Reading mutations in a nanobody against Autophagy-related protein 8

The target is Autophagy-related protein 8: MSSFKKEHPFEKRQAEAQRIRSKYPDRIPVICEKADRSDIPDIDKKKYLVPADLTVGQFVYVIRKRIKLSPEKAIFIFINNVLPPTAALMSNIYEEQKDVDGFLYITYSGENTFGQ

The starting nanobody, numbered sequentially rather than by an antibody scheme, is: QLQLVESGGGLVQPGGSLRLSCEASGFTFSNLYLYWYRQAPGKQRELVARISTSGRTNYADSVKGRFTISRDNAKNTVYLQMNSLRPEDTAIYYCAKFDMLTGDMEDYWGKGTPVTVSS

Structure prediction before any mutation:
């Protein structure tokens, strides 16, 4: 279970996602967290408001920079336990995979086998 | 530390032109996606234009062919050239950013710069 979900009641998460979507209809509210057992560095910021036209690959770039990951180290992101295509638009992913609270939940890992 | 300050608005007749500016105070302007929004009285804010870190642009359908977003990284400034202005373009115009280095997008709205298109 996401630590963001553990720390914030559903009603507060839903209200925040609605507030973001109302003020920034072209932005995607995203929660990004490390997979529990991965050795990859922790991230110090979980909540992102990403442009609708950002690709998955561009978002991965943001995450790499945030965690200061060495260029030779791999990073993978998962949405609902599936590795999304890097060319996919975050807006398309959001419409198909958003949580019932209105956030898109993304997990990052150093391994390409999430959920095993 | 990072500030966005809009300027260049004013009163203009239909068919006229204005150039809006937004100056960013900060040292990583080249990592910013930049946006112009507008808000007319009684309406929600809407996206007008955006420009990526590499200069790729997108526009709302209502302004395509009339407005041009551009950036000057040396001056830490984003511009909105508005041509063939119409009364429906009347609004307060705001700039905003998305930082590709940090993923930060502050919930930040300055005063904006008002544009009035009227005969």
């Amino acid at each position: 279970m996401s630590s963001f979900k553990k720390e914030h009641p559903f009603e507060k998460r839903q209200a925040e996602a609605q507030r973001i979507r109302s003020k920034y209809p072209d932005r995607i509210p995203v929660i990004c967290e490390k997979a529990d057992r991965s050795d990859i560095p922790d991230i110090d910021k979980k909540k992102y408001l990403v442009p609708a036209d950002l690709t998955v690959g561009q978002f991965v770039y943001v995450i790499r920079k945030r965690i200061k990951l060495s260029p030779e180290k791999a990073i993978f992101i998962f949405i609902n336990n599936v590795l999304p295509p890097t060319a996919a638009l975050m807006s398309n992913i959001y419409e198909e995979q958003k949580d019932v609270d209105g956030f898109l939940y993304i997990t990052y890992s150093g391994e390409n086998t999430f959920g095993q | 530390q990072l500030q966005l300050v809009e300027s260049g608005g004013g009163l203009v007749q239909p068919g006229g032109s204005l150039r809006l500016s937004c100056e960013a105070s900060g040292f990583t302007f080249s990592n910013l996606y930049l946006y112009w929004y507008r808000q007319a009285p009684g309406k929600q804010r809407e996206l007008v234009a955006r420009i990526s870190t590499s200069g790729r642009t997108n526009y709302a359908d209502s302004v395509k062919g009339r407005f041009t977003i551009s950036r000057d990284n040396a001056k830490n400034t984003v511009y909105l050239q508005m041509n063939s202005l119409r009364p429906e373009d009347t609004a307060i115009y705001y700039c905003a950013k998305f930082d590709m280095l940090t993923g930060d997008m502050e919930d930040y709205w300055g005063k904006g710069t008002p544009v009035t298109v009227s005969s």

All structures and binding effects described here are computed predictions, and none has been measured in an experiment.

Q: Suppose we introduce D104W into CDR3 of the starting binder, our first incumbent. What happens to binding?

A: Predicted binding decreases, so the start remains the incumbent. A small, negatively charged side chain becomes a bulky aromatic one. Neither version has a reliable placement on the target, so contacts cannot tell us whether charge or size matters more.

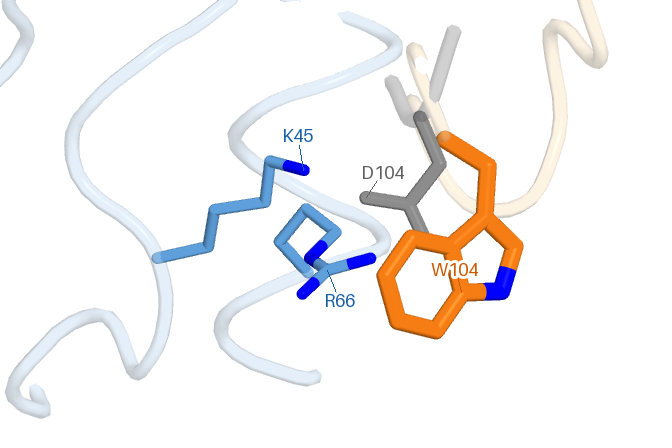
D104W is shown with target K45 and R66, with the old side chain in gray, the new one in orange and target residues in blue. Each close-up shows one of several predicted models, with close polar atoms joined by dashes; the text counts only contacts that most of the models share.

Q: In terms of binding, is the CDR3 candidate L101F an improvement or a regression over the incumbent?

A: A predicted regression, and the binder keeps L101. Both side chains are hydrophobic, but phenylalanine replaces a branched chain with a larger, flat ring. Shape may matter here, though both complexes are too uncertain to show how.

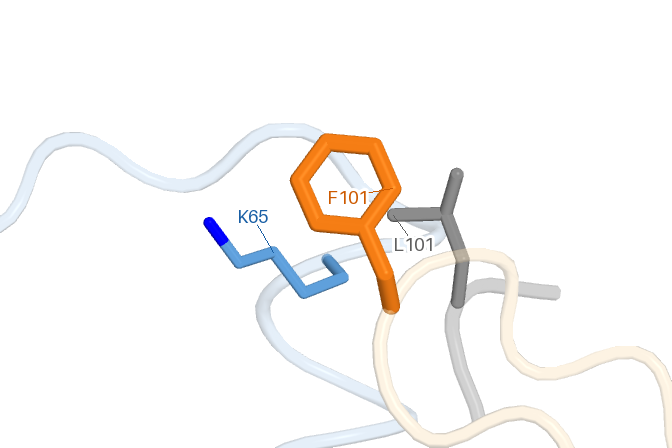
L101F is shown beside target K65.

Q: If you tried F98D in the binder's CDR3, what outcome would you anticipate?

A: A decline in predicted binding, so F98 stays. Aspartate removes an aromatic surface and adds a charge that is costly to bury. That is an inference from chemistry alone, since neither design docks convincingly.

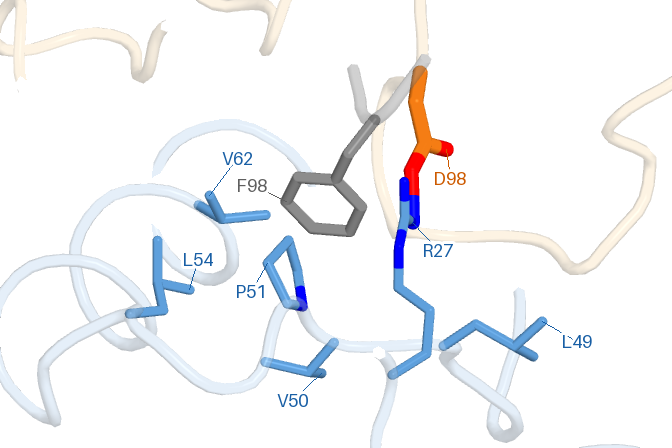
F98D is shown among target R27, L49, V50, P51, L54 and V62.

Q: Here is a claim: Y35R, in CDR1, makes a better binder than the incumbent. Agree or disagree?

A: Disagree; it is predicted to bind worse and is dropped. An aromatic ring gives way to a long, flexible, positively charged side chain. There are no dependable contacts before or after to explain the result.

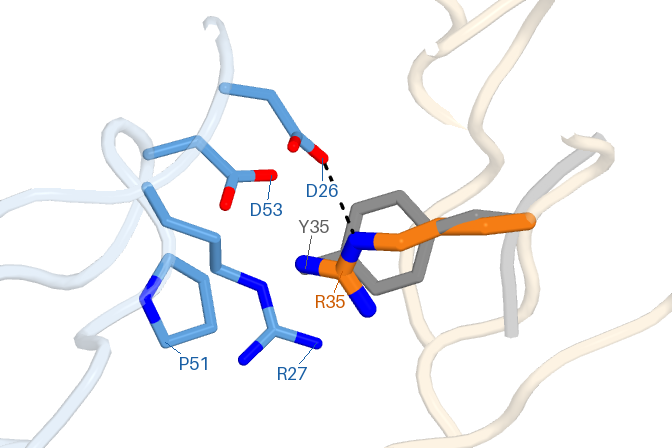
Y35R is shown with target D26, R27, P51 and D53.

Q: Could you check whether A96D+F98V, both in CDR3, gives a better binder than the incumbent?

A: It gives a poorer one in the prediction, and neither mutation is kept. The pair adds a charge at binder position 96 and shrinks the hydrophobic side chain at 98. With no trustworthy complex for either design, and both changes made together, the blame cannot be divided.

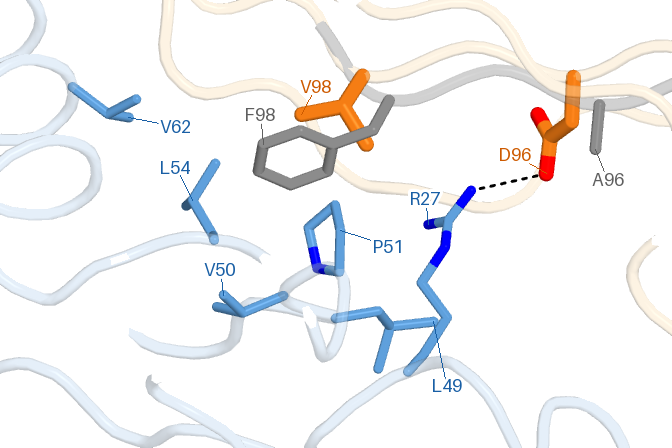
A96D+F98V is shown with target R27, L49, V50, P51, L54 and V62.

Q: What happens to binding if we introduce Y33K+D104T, changing CDR1 and CDR3 together?

A: Computed binding decreases, and the incumbent stands. The binder trades an aromatic ring for a positive charge and also loses a negative one. Its position on the target stays unresolved, and either mutation could be responsible.

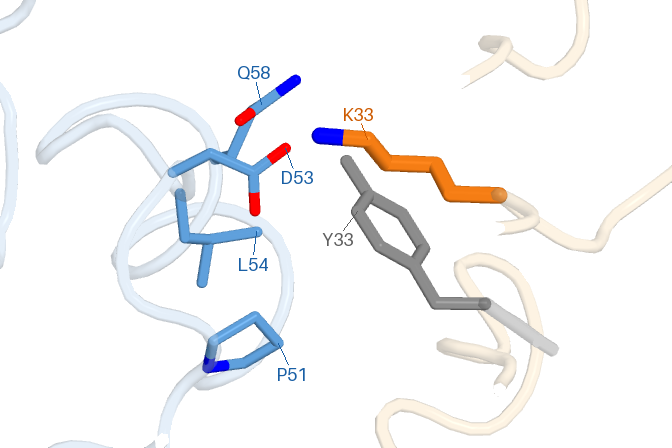
The Y33K mutation is shown with target P51, D53, L54 and Q58.

Q: Is the CDR3 pair G103S+M105F an improvement or a regression?

A: A regression in modelled binding, so both are set aside. Serine allows fewer backbone shapes than glycine, and phenylalanine is stiffer and wider than methionine. Either could disturb the loop, but no reliable contacts are available to test that idea.

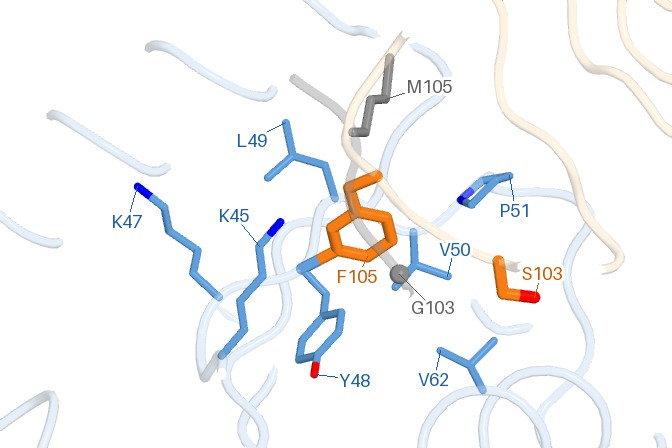
G103S+M105F is shown with target K45, K47, Y48, L49, V50, P51 and V62.

Q: What would you anticipate from G103F alone, in the same loop?

A: A predicted decline, and the binder retains G103. Both candidates that replace this glycine fare worse, which might reflect a need for its small size or flexibility. Only this one isolates the position, and it too lacks a well-defined placement.

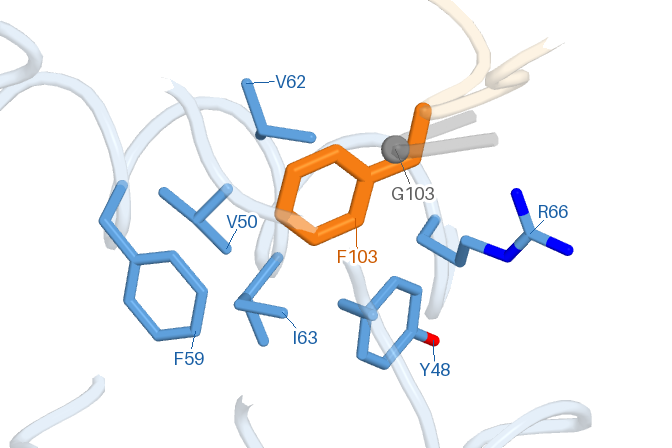
G103F is shown with target Y48, V50, F59, V62, I63 and R66.

Q: Claim: the CDR1 candidate Y33W binds better than the incumbent. Agree or disagree?

A: Agree; it is predicted to bind far better and becomes the incumbent. With Y33 the binder has no settled position, whereas now it docks with W33 resting against target L54 and against Q58 on a target helix. Tryptophan's broader double ring plausibly covers this patch more fully and helps anchor the binder.

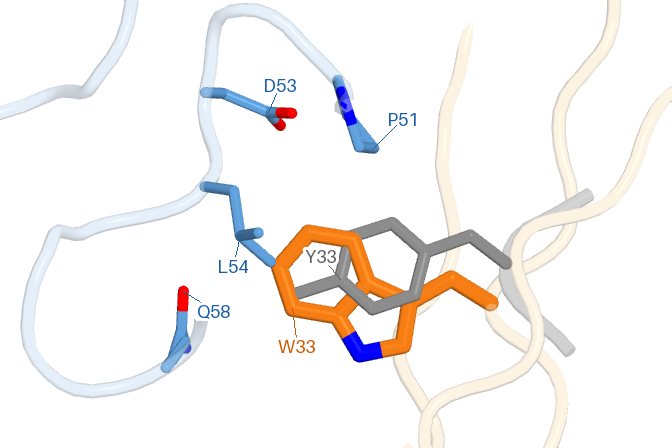
Y33W is shown with target P51, D53, L54 and Q58.

Q: I would welcome a second opinion: does adding A96S in CDR3 make a better binder than the incumbent?

A: No, they are predicted to be on par, and A96 stays. Alanine only grazes target R27, while the serine hydroxyl forms a hydrogen bond to it. Elsewhere, binder D107 gains a salt bridge with target R19, and binder Q44 loses contact with target P25. The new polar contacts may do little more than repay the cost of displacing water.

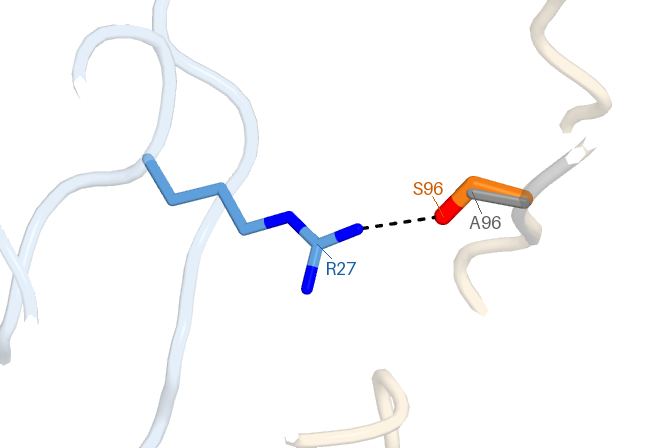
A96S is shown beside target R27.

Q: Suppose we put M105I into CDR3. What happens to binding?

A: Predicted binding falls sharply, so M105 is retained. The methionine lies against target R27, L49 and P51, all strand residues, and with isoleucine the binder no longer has a reliable placement. Both are hydrophobic, so the likely issue is shape: methionine is slender and flexible, while isoleucine branches next to the backbone.

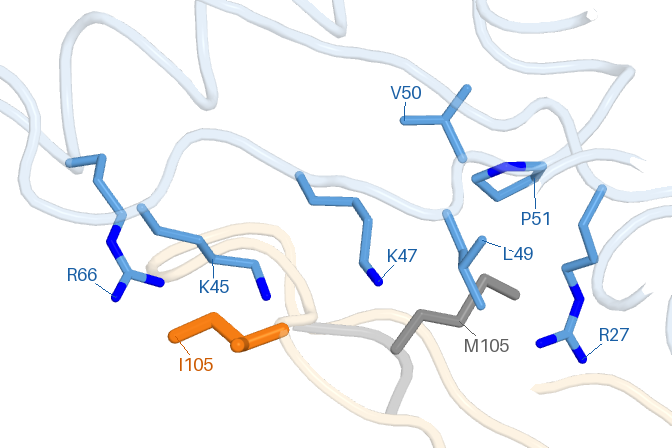
M105I is shown with the candidate laid onto the earlier design's pose, among target R27, K45, K47, L49, V50, P51 and R66.

Q: For binding, is Y35F in CDR1 an improvement or a regression over the incumbent?

A: A large predicted improvement, and F35 joins W33 in the new incumbent. The mutation removes only a hydroxyl, and the ring meets target P51 both before and after. Binder D107 gains a salt bridge with target K23, along with a hydrogen bond and close contact with target Y24. Binder W33 parts from target Q58, and binder Q44 from target P25.

Since arginine also fares worse than tyrosine here, a nonpolar ring may best suit the spot beside the target's proline. The unchanged local contact does not itself explain the gain, however.

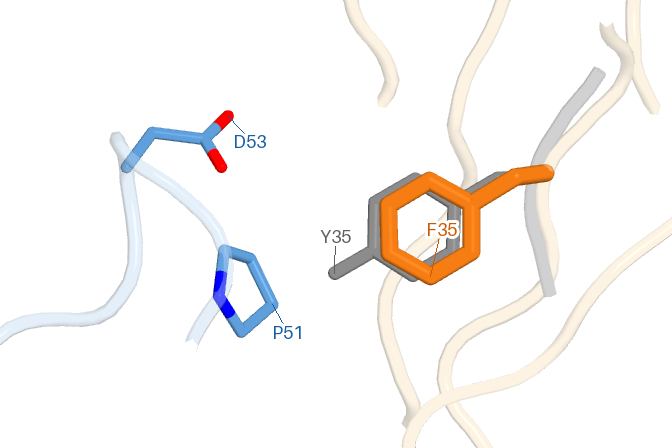
Y35F is shown with target P51 and D53.

Q: If you tried M100I in CDR3, what would you expect?

A: A steep decline in computed binding, and the incumbent keeps M100. Methionine reaches target L54 and the helix residues Q58, Y61 and V62, whereas isoleucine reaches only Q58. Binder L101 picks up contact with target Y61, but binder D107 loses its hold on target Y24. The shorter, branched side chain seems unable to span this largely hydrophobic surface.

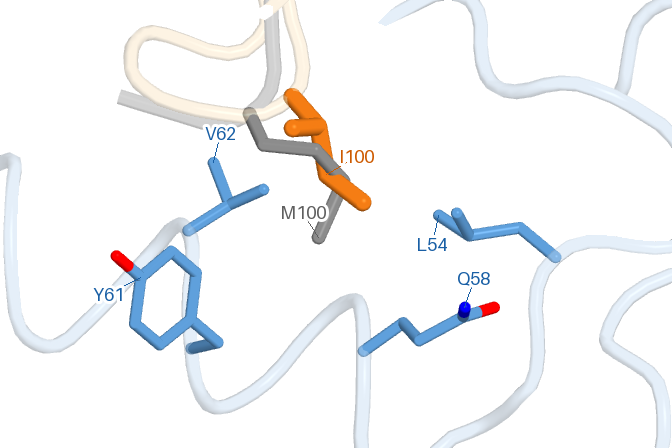
M100I is shown with target L54, Q58, Y61 and V62.

Q: Claim: N58K+E106D, in CDR2 and CDR3 respectively, beats the incumbent. Agree or disagree?

A: Agree; it is predicted to bind better, and both mutations are carried forward. Binder N58 only brushes target D53, while the longer, positive K58 forms a salt bridge with it. Binder E106 hardly meets target R27, while the shorter D106 is linked to it by a backbone hydrogen bond.

Elsewhere, binder Q44 gains hydrogen bonds to the backbone of target S22 and K23, and binder M105 adds contact with target V50. Binder D107 gives up its salt bridge with target K23 and its packing against target Y24. The mutations arrive together, so neither can take the credit alone.

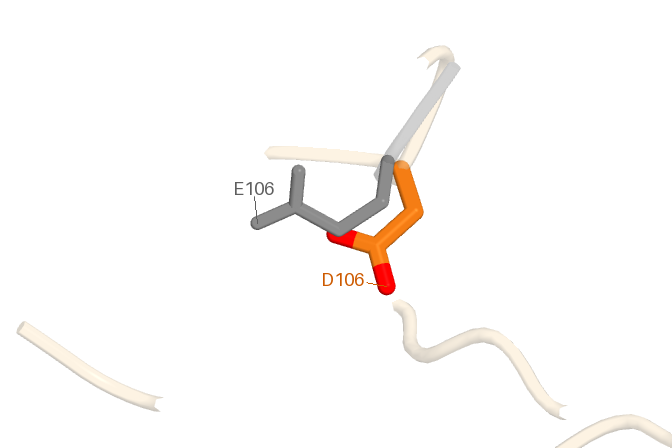
The E106D mutation is shown, with no target residue close enough to be drawn.

Q: Please help me check this one: is the CDR2 candidate K58Y a better binder than the incumbent?

A: No, the prediction puts them about level, and K58 stays. Tyrosine loses the salt bridge with target D53 and finds no lasting contact of its own. Binder Q44 also loses its hydrogen bond to the backbone of target K23. This suggests that the salt bridge is dispensable, though it does not prove that E106D produces the previous gain.

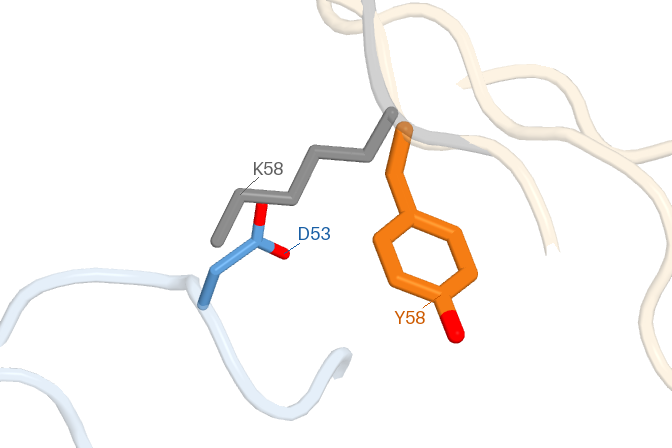
K58Y is shown beside target D53.

Q: What happens to binding if we introduce D104E in CDR3?

A: Predicted binding stays about where it is, and D104 remains. Aspartate forms salt bridges with target K45 and R66. Glutamate keeps both, and its longer chain also leans against K45. Charge probably matters more than exact length, which fits the poorer results of the earlier candidates with uncharged tryptophan or threonine here.

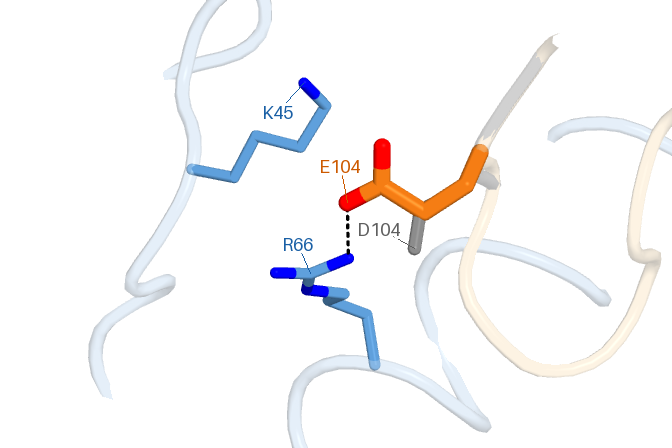
D104E is shown with target K45 and R66.

Q: Is W33F+F98W, which exchanges ring types between CDR1 and CDR3, an improvement or a regression?

A: A large predicted regression, and neither mutation is kept. Binder F33 still meets target P51 and L54 but loses tryptophan's contact with D53. Binder W98 keeps phenylalanine's contacts with target V50, P51, L54 and V62, and adds a hydrogen bond to the backbone of L49.

Binder F35 gains contact with target R27, but binder M100 leaves target L54, and binder Q44 loses its bonds to the backbone of target S22 and K23. The smaller ring may cover too little, or the larger one may displace its neighbors; this pair cannot separate the two explanations.

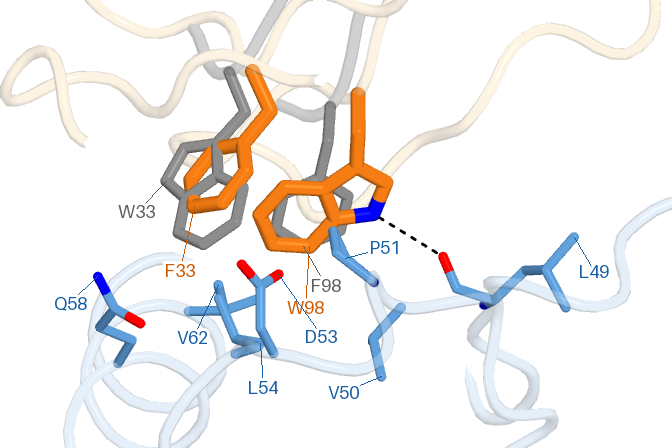
W33F+F98W is shown with target L49, V50, P51, D53, L54, Q58 and V62.

Q: If you tried T102L in CDR3, what outcome would you anticipate?

A: A severe decline in modelled binding, so T102 stays. The threonine has a backbone hydrogen bond with target R66, while the leucine candidate cannot be placed on the target with confidence. A backbone bond can still depend on the side chain: threonine may support the required loop shape, or leucine may be too bulky.

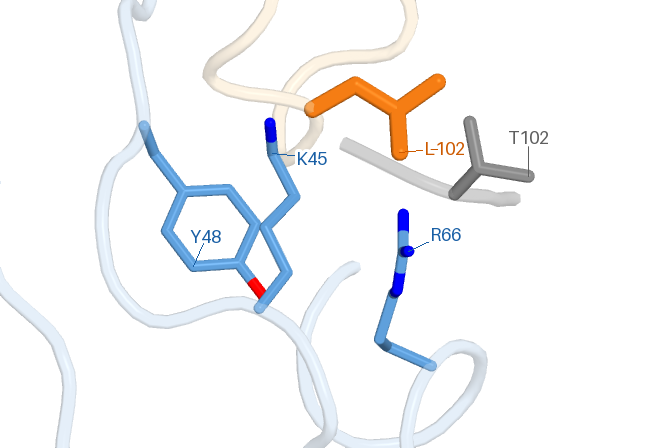
T102L is shown with the candidate laid onto the earlier design's pose, near target K45, Y48 and R66.

The best design of the series carries Y33W+Y35F+N58K+E106D. It has a confidently modelled interface and is predicted to bind far better than the start.

Its sequence is: QLQLVESGGGLVQPGGSLRLSCEASGFTFSNLWLFWYRQAPGKQRELVARISTSGRTKYADSVKGRFTISRDNAKNTVYLQMNSLRPEDTAIYYCAKFDMLTGDMDDYWGKGTPVTVSS

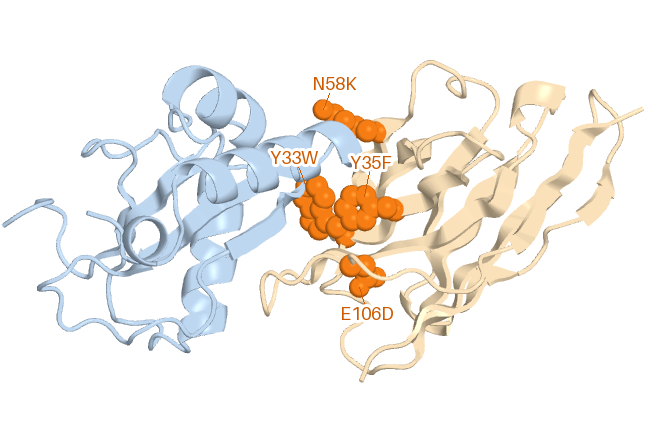
The whole final complex is shown with the target in pale blue, the binder in pale orange and the side chains that differ from the start as orange spheres.

Against this target, the predictions favor closely fitted hydrophobic side chains over target L49, V50, P51 and L54 and the helix bearing Y61 and V62. In the binder, that means tryptophan at 33, phenylalanine at 35 and 98, and flexible methionines at 100 and 105. W33 and F35 each bring a large predicted gain as single mutations.

Around that core, they favor an acidic residue at binder position 104, facing target K45 and R66, and keeping L101, T102 and G103 in the same loop. Binder K58 and D106 are favored as a pair, although tyrosine serves about as well at 58. Binder R50 also forms a salt bridge with target D53, and framework residues Y37, Q44, L47 and W109 meet the target between S22 and R27, but no mutation tests their importance.

The predictions argue against isoleucine in place of either methionine, arginine at 35, aspartate at 98, bulkier side chains at 101 to 103, and loss of the negative charge at 104. They favor preserving the fit of the hydrophobic core over adding a hydrogen bond or salt bridge for its own sake.